# Minibinder variants against a lipocalin-like domain-containing protein

The target was a lipocalin-like domain-containing protein from Actinomycetes.

Target sequence: MNPDELRKDLVGAWRLVSYRATAVEDGEVVEPFGPRPQGLITYTPGGHMSAQIMRPRRPLFRHGRLEQGLPEELTAAAGGYLAYAGTYEIPEDDLVLHHVELSLFPNWVGTTLARVAGRDGDRLTLSLPEPALIWGARRTGVLVWERAR

Starting binder sequence: SDEEFDQLVNIWLNSPLLDEDIKEIIRKLKKKAKEYRKLIKAAKTKEEKIKLRIKARKDMKPLAEKLLNLPDIGSFFFGLISFIFNYLSEGVE

Predicted structure:
């Protein structure tokens, strides 16, 4: 899909269907956010994007105040969540760049995250262009999305 | 580093929210990760390191699944498991 086609196709909101990461060396598959992860990604016509992905059923804090969170509660809450937003561009066929302005993981602020876009019927795939270290192996990650109502 | 790994895992081992059965599984994962990391560091070839990483993940996976499949609280452990498994590979190439 060329850049103009892909931009028009991406605009809107998408709900996460699955996130799977496959080890390059032996084909082992993991789900980094568990079965049935929850997520929303939004692309605007004006060139902005926002992504939210979380582990389902993250445990509630024992106390109702964020500042009273225990270390393990804070670790689980943050470790089970991916959140960033910024701008996007499509410099060539099927390649989406996310220019990160806001991120839960601070090391992503000011960086660019690349995704390879594909379509399978009504579903959008966003995949890592190169393997990354995920759960003890270099893995190709693929997120499957469906259009939100 | 090995000290940072111990520190982060020990936060979980010292938690008042976790039963001793759960802590025992975390201790086994910690021990296996440290043992495999030593073997991977000592391996002389890329092929040997790859085989050891695969063996380590296969050996440790059942323990990780016991935590991740716990009803209601399995979600606590996803970050910890990712951290422990990545310890096998990070900085030992």
């Amino acid at each position: 899909m060329n850049p103009d086609e892909l931009r028009k196709d991406l605009v809107g909101a998408w709900r996460l269907v699955s996130y799977r990461a496959t080890a390059v060396e032996d084909g082992e598959v993991v789900e980094p956010f568990g079965p049935r992860p929850q997520g929303l990604i939004t692309y605007t016509p004006g060139g902005h994007m926002s992504a939210q992905i979380m582990r389902p059923r993250r445990p509630l804090f024992r106390h109702g105040r964020l500042e009273q969170g225990l270390p393990e509660e804070l670790t689980a809450a943050a470790g089970g969540y991916l959140a960033y937003a910024g701008t996007y561009e499509i410099p060539e066929d099927d390649l989406v760049l996310h220019h990160v302005e806001l991120s839960l993981f601070p090391n992503w602020v000011g960086t660019t995250l690349a995704r390879v876009a594909g379509r399978d019927g009504d579903r959008l795939t966003l995949s890592l262009p190169e393997p990354a270290l995920i759960w003890g192996a270099r893995r190709t990650g693929v997120l499957v999305w469906e259009r939100a109502r | 580093s090995d000290e940072e790994f111990d520190q982060l895992v020990n936060i979980w081992l010292n938690s008042p929210l976790l039963d001793e059965d759960i802590k025992e599984i975390i201790r086994k994962l910690k021990k296996k990760a440290k043992e495999y990391r030593k073997l991977i560091k000592a391996a002389k070839t890329k092929e040997e390191k790859i085989k050891l990483r695969i063996k380590a993940r296969k050996d440790m996976k059942p323990l990780a699944e016991k935590l991740l499949n716990l009803p209601d609280i399995g979600s606590f452990f996803f970050g910890l498991i990712s951290f422990i498994f990545n310890y096998l590979s990070e900085g030992v190439e």

Nothing was assayed; all structures and effects on binding were predicted computationally.

## Variant 1

Binder Arg57 was mutated to Thr, Ser75 to Ile and Phe78 to Ser. Arg57, in helix 3, had formed salt bridges with target Asp26 and Glu28. In helix 4, Ser75 had touched target Pro59, and Phe78 target Pro32, Phe33, Arg55 and Trp135.

This binder was predicted to underperform the starting design by far, leaving the latter as the current lead. No reliable complex emerged. Losing the charge pairing or the aromatic packing could have been responsible.

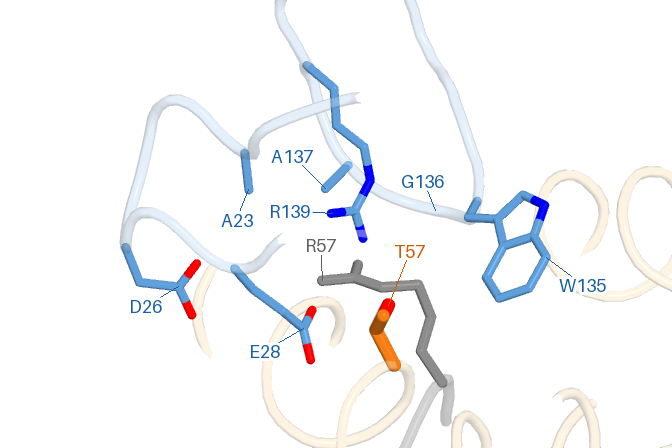
Arg57 to Thr near target Asp26 and Glu28, with the old side chain gray, the new one orange and target residues blue. Only one of the repeated predictions is pictured each time, with dashes for its possible hydrogen bonds; a bond that most other predictions lack is treated as absent in the text.

## Variant 2

Two binder loop residues changed: Leu17 to Asp and Asp72 to Val. Leu17 had rested against target Leu70 and Glu72, while Asp72 had grazed target Pro59.

The prediction flagged possibly unchanged affinity, and the current lead was kept. Asp17 lay near the like charge of target Glu72, and Val72 remained marginal. Neither position seemed to contribute much here, although opposing effects could have cancelled.

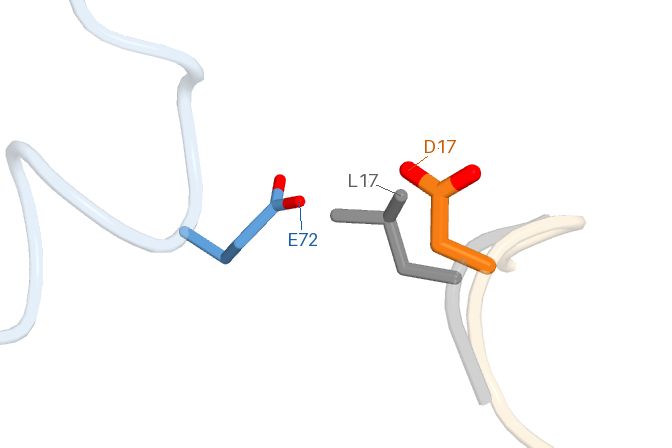
Leu17 to Asp beside target Glu72, with the old binder superimposed on the new pose.

## Variant 3

Binder Ile11 was changed to Met, Asn86 to Glu and Ser89 to Gln. Ile11, in helix 1, had lacked consistent target contact. In helix 4, Asn86 had hydrogen-bonded to the target backbone at Trp135 and Gly136, and Ser89 at Gly136.

With these mutations in place, predicted binding fell far below the current lead's. The binder could not be placed with confidence. The longer side chains at 86 and 89 may have fitted poorly so near the target backbone.

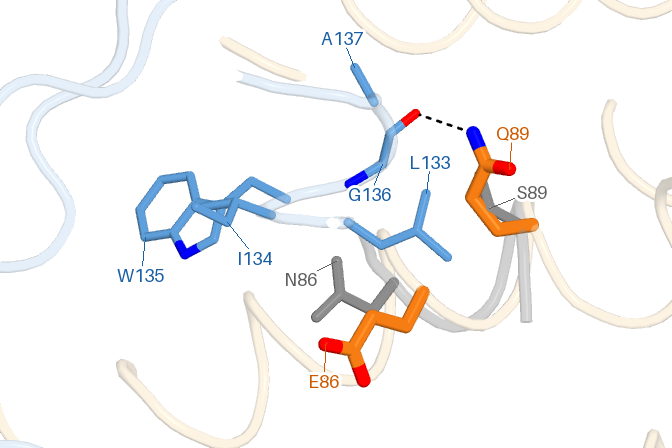
Asn86 to Glu and Ser89 to Gln near target Leu133, Trp135 and Gly136.

## Variant 4

In binder helix 4, Phe76 was mutated to Tyr and Ser89 to Val. Phe76 had contacted target Pro59, Glu73 and Ala76; Ser89 had bonded to the backbone of target Gly136.

With this pair, predicted binding came out stronger, and the variant became the current lead. Tyr76 touched target Glu72 instead of Glu73, and Val89 traded the hydrogen bond for packing against target Leu133 and Gly136. Binder Arg57 gained a hydrogen bond to the target Gly136 backbone, and binder Glu93 a salt bridge to target Arg138. Added nonpolar contact plausibly helped, but neither mutation was tested alone.

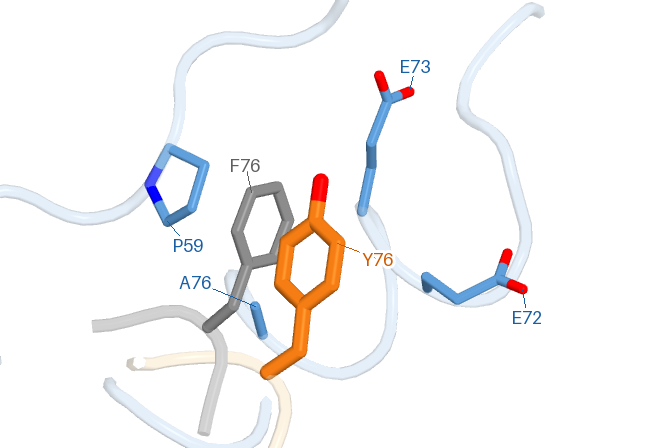
Phe76 to Tyr among target Pro59, Glu72, Glu73 and Ala76.

## Variant 5

Binder Tyr76 was changed to Met, Phe78 to Tyr and Phe85 to Tyr, all in helix 4. Tyr76 had touched target Pro59, Glu72 and Ala76, Phe78 target Arg55 and Trp135, and Phe85 target Trp135.

This binder was predicted to outbind the current lead and replaced it. Met76 gave up target Pro59, Tyr78 additionally reached target Gly34, and Tyr85 stayed on target Trp135. The salt bridge from binder Glu93 disappeared. The tyrosines may have added reach while preserving ring packing, although individual contributions were unresolved.

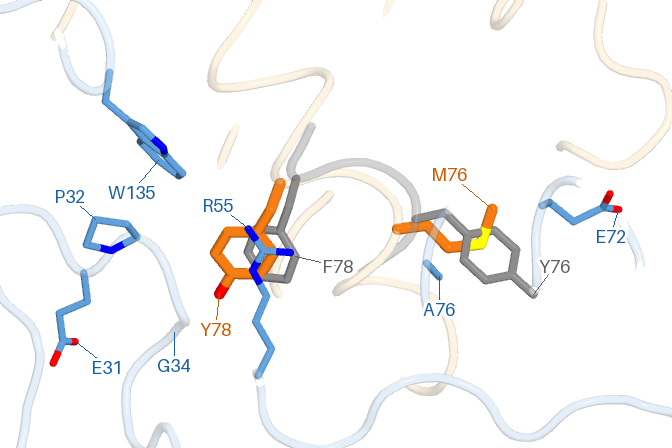
Phe78 to Tyr and Tyr76 to Met, with target Gly34, Arg55, Glu72, Ala76 and Trp135.

## Variant 6

The binder mutations were Arg57 to Trp, Leu68 to Val and Asn86 to Arg. Arg57 had paired with target Asp26 and Glu28, Leu68 in helix 3 had touched target Trp135, and Asn86 had bonded to the target backbone.

The prediction flagged a possible large affinity loss against the current lead. No dependable binding geometry was found. Tryptophan cannot form salt bridges, valine has less reach than leucine, and arginine may have been too long at position 86.

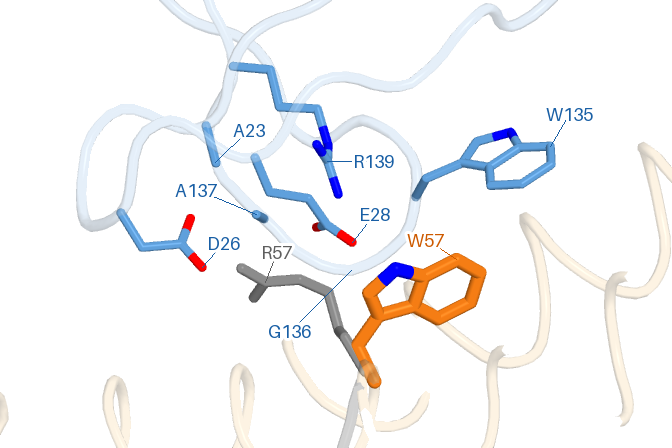
Arg57 to Trp near target Asp26 and Glu28, with the variant superimposed on the earlier design's pose.

## Variant 7

Binder Met76 and Tyr85 were both returned to Phe. Met76 had contacted target Glu72 and Ala76, and Tyr85 target Trp135.

With these reversions in place, the binder was predicted to underperform the current lead. Phe76 touched target Pro59 and Ala76 but missed Glu72, while Phe85 still met target Trp135. This suggested that Met76, the Tyr85 hydroxyl or both were useful.

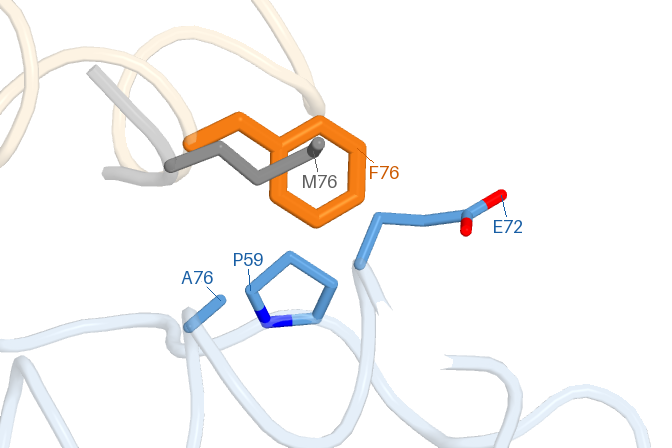
Met76 to Phe near target Pro59, Glu72 and Ala76.

## Variant 8

Binder Tyr78 was mutated to Asn, Asn86 to Asp and Val89 to Tyr. Tyr78 had touched target Gly34, Arg55 and Trp135; the other two had engaged the target loop from Leu133 to Gly136.

With these mutations, computed binding came out weaker than for the current lead. Asn78 retained only target Arg55, Asp86 kept the backbone hydrogen bonds, and Tyr89 met target Leu133 and Arg138 but left Gly136. Loss of the ring at 78 was one likely contributor.

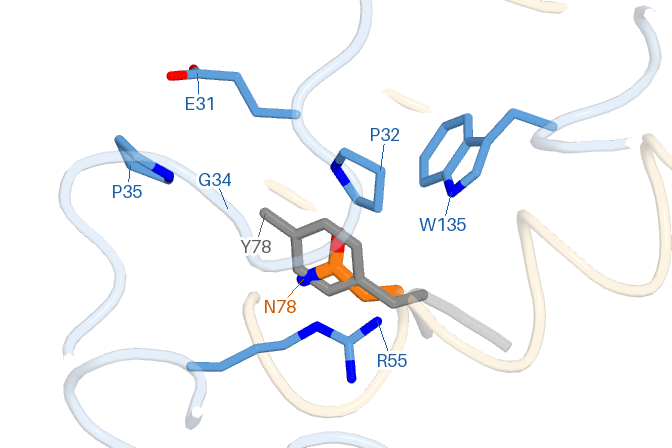
Tyr78 to Asn near target Gly34, Arg55 and Trp135.

## Variant 9

In the binder loops, Leu17 was changed to Asp and Glu90 to Asp. They had rested against target Glu72 and Leu133, respectively.

This binder was expected to underperform the current lead. Asp17 again approached the negative charge of target Glu72, and Asp90 scarcely reached target Leu133. Since Asp17 had been tolerated in variant 2, shortening residue 90 seemed the likelier cause, although the backgrounds differed.

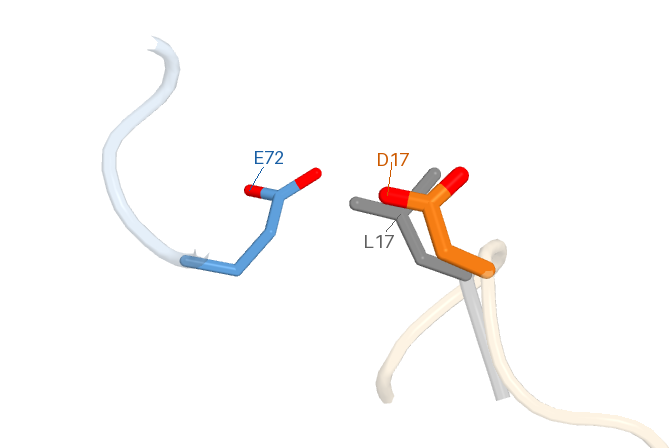
Leu17 to Asp beside target Glu72.

## Variant 10

Binder Arg57 was mutated to Met and Ile73 to Leu. Arg57 had bridged to target Asp26 and Glu28 and touched Gly136; Ile73, in a loop, had only brushed target Pro59.

A possible large drop in predicted affinity was flagged relative to the current lead. Met57 still touched target Gly136 but formed no salt bridges, Leu73 made no lasting contact, and binder Ile54 lost target Asp26. Because residue 73 was peripheral, the missing positive charge was the most plausible explanation.

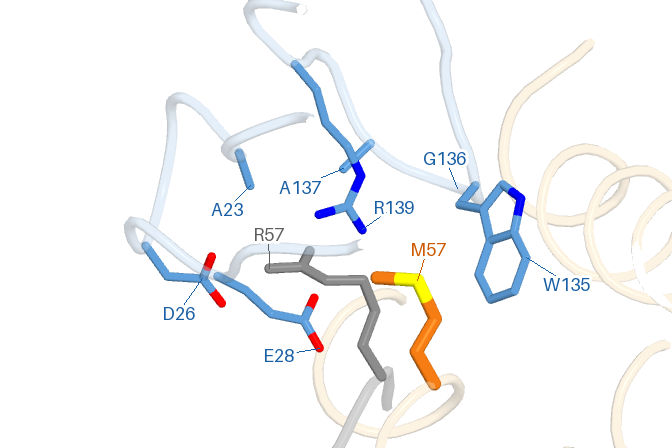
Arg57 to Met near target Asp26, Glu28 and Gly136.

## Variant 11

The binder mutations were Ile50 to Ala, Asp72 to Leu and Tyr78 to Trp. Ile50, in helix 3, had contacted target Glu25, Asp72 had skimmed target Arg57 and Pro59, and Tyr78 had touched target Gly34, Arg55 and Trp135.

With these in place, the binder underperformed the current lead in the prediction. Ala50 and Leu72 hardly met the target, and Trp78 touched target Pro32 instead of Gly34. Binder Arg53 and Arg57 gained salt bridges to target Glu25, which apparently did not offset the altered packing.

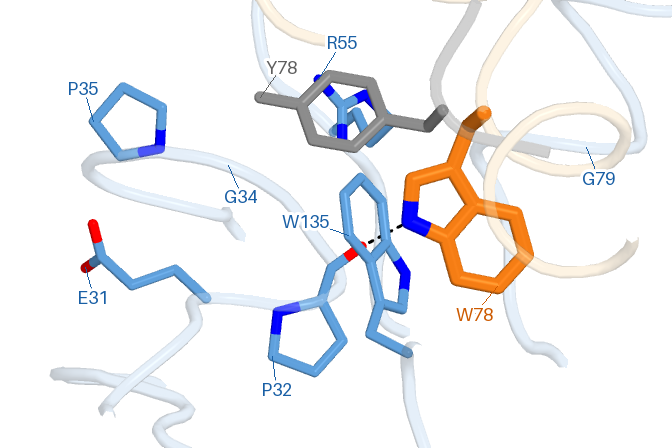
Tyr78 to Trp near target Pro32, Gly34, Arg55 and Trp135.

## Variant 12

Binder Leu17 was changed to Lys, Tyr85 to His and Val89 to Leu. Leu17 had touched target Glu72, Tyr85 target Trp135, and Val89 target Leu133 and Gly136.

With this set, modelled binding came out far weaker than for the current lead. All three positions kept their partners, although binder Asn86 and Glu90 lost target Leu133. Bulkier Leu89 may have displaced these neighbours, but the contacts did not explain so large a decline.

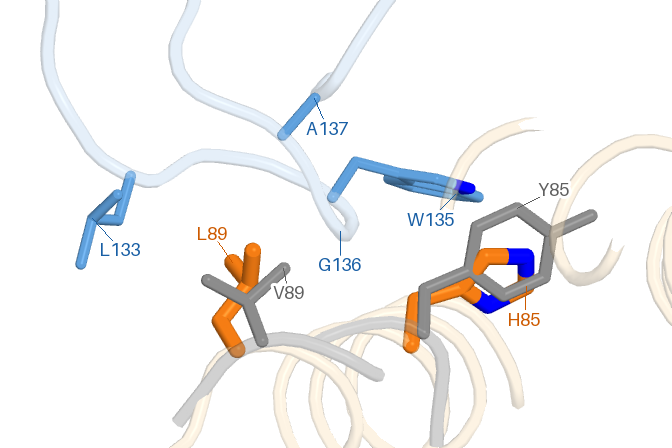
Val89 to Leu and Tyr85 to His near target Leu133, Trp135 and Gly136.

## Variant 13

Binder Leu17 was mutated to Lys and Arg57 to Glu. Leu17 had lain against target Glu72, and Arg57 had paired with target Asp26 and Glu28.

This binder was predicted to trail the current lead by a wide margin. Its position on the target was uncertain. Glu57 would forfeit the salt bridges and probably repel their acidic partners, although Lys17 had also appeared in variant 12 and could have contributed.

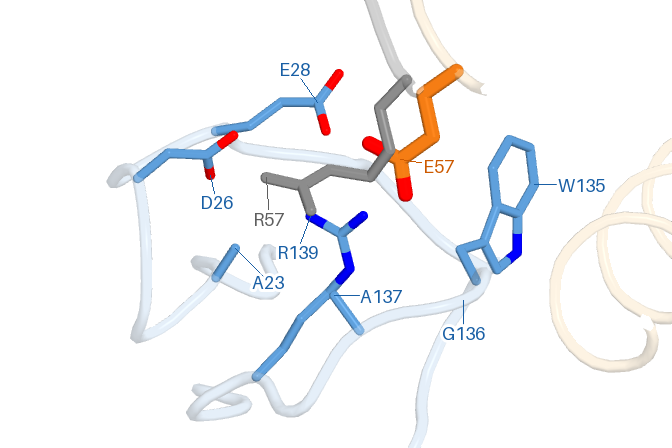
Arg57 to Glu near target Asp26, Glu28 and Arg139.

## Variant 14

Binder Ile50 was changed to Leu and Tyr78 to Asn. Ile50 had touched target Glu25, and Tyr78 target Gly34, Arg55 and Trp135.

The prediction flagged a possible affinity loss against the current lead. Leu50 preserved its contact, whereas Asn78 kept only target Arg55, and binder Met76 lost target Glu72. As in variant 8, a small polar side chain seemed a poor substitute for the ring.

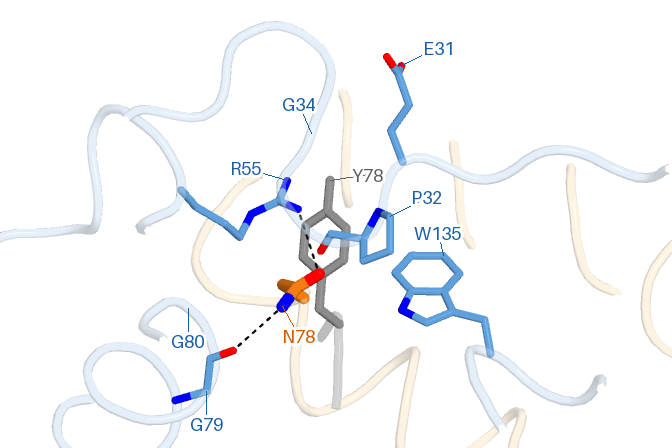
Tyr78 to Asn with target Gly34, Arg55 and Trp135.

## Variant 15

Binder Arg57 was mutated to Asn, Met76 to Leu and Asn86 to Leu. Arg57 had bridged to target Asp26 and Glu28, Met76 had touched target Glu72 and Ala76, and Asn86 had bonded to the backbone of target Trp135 and Gly136.

With these in place, the binder was predicted to underperform the current lead severely. No trustworthy complex was obtained. Asn57 lacks a charge and the Leu86 side chain cannot hydrogen-bond, so both polar anchors were probably lost.

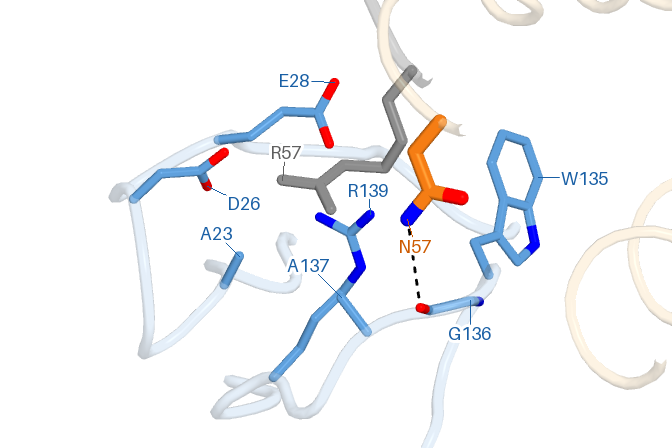
Arg57 to Asn near target Asp26 and Glu28.

## Final design and target preferences

Variant 5 was the best overall and was predicted to bind far better than the starting design. It carried Phe76 to Met, Phe78 to Tyr, Phe85 to Tyr and Ser89 to Val.

Final binder sequence: SDEEFDQLVNIWLNSPLLDEDIKEIIRKLKKKAKEYRKLIKAAKTKEEKIKLRIKARKDMKPLAEKLLNLPDIGSMFYGLISFIYNYLVEGVE

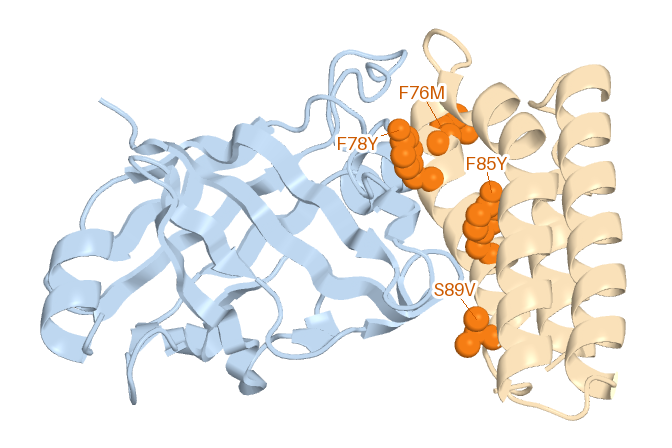
The final complex, with the target pale blue, the binder pale orange and side chains differing from the start as orange spheres.

Because mutations were always combined, preferences at single positions remained inferences. The predictions favored enclosing target Trp135 with binder Leu68, Tyr78, Ile81, Ser82 and Tyr85. Along the same target loop, they favored a short hydrogen-bonding Asn at binder position 86, a compact nonpolar Val at 89, and a Glu at 90 long enough to reach target Leu133. Binder Ile50, Ile54 and Met76 supplied flanking packing.

The most consistent preference was for Arg at binder position 57, facing target Asp26 and Glu28 despite nearby target Arg139: every variant replacing it fared far worse. The predictions also argued against losing the binder's ring at 78 or placing Glu, Arg or Leu at 86 and, more tentatively, against Trp at 78, His at 85, bulkier residues at 89 and shorter ones at 50 or 90.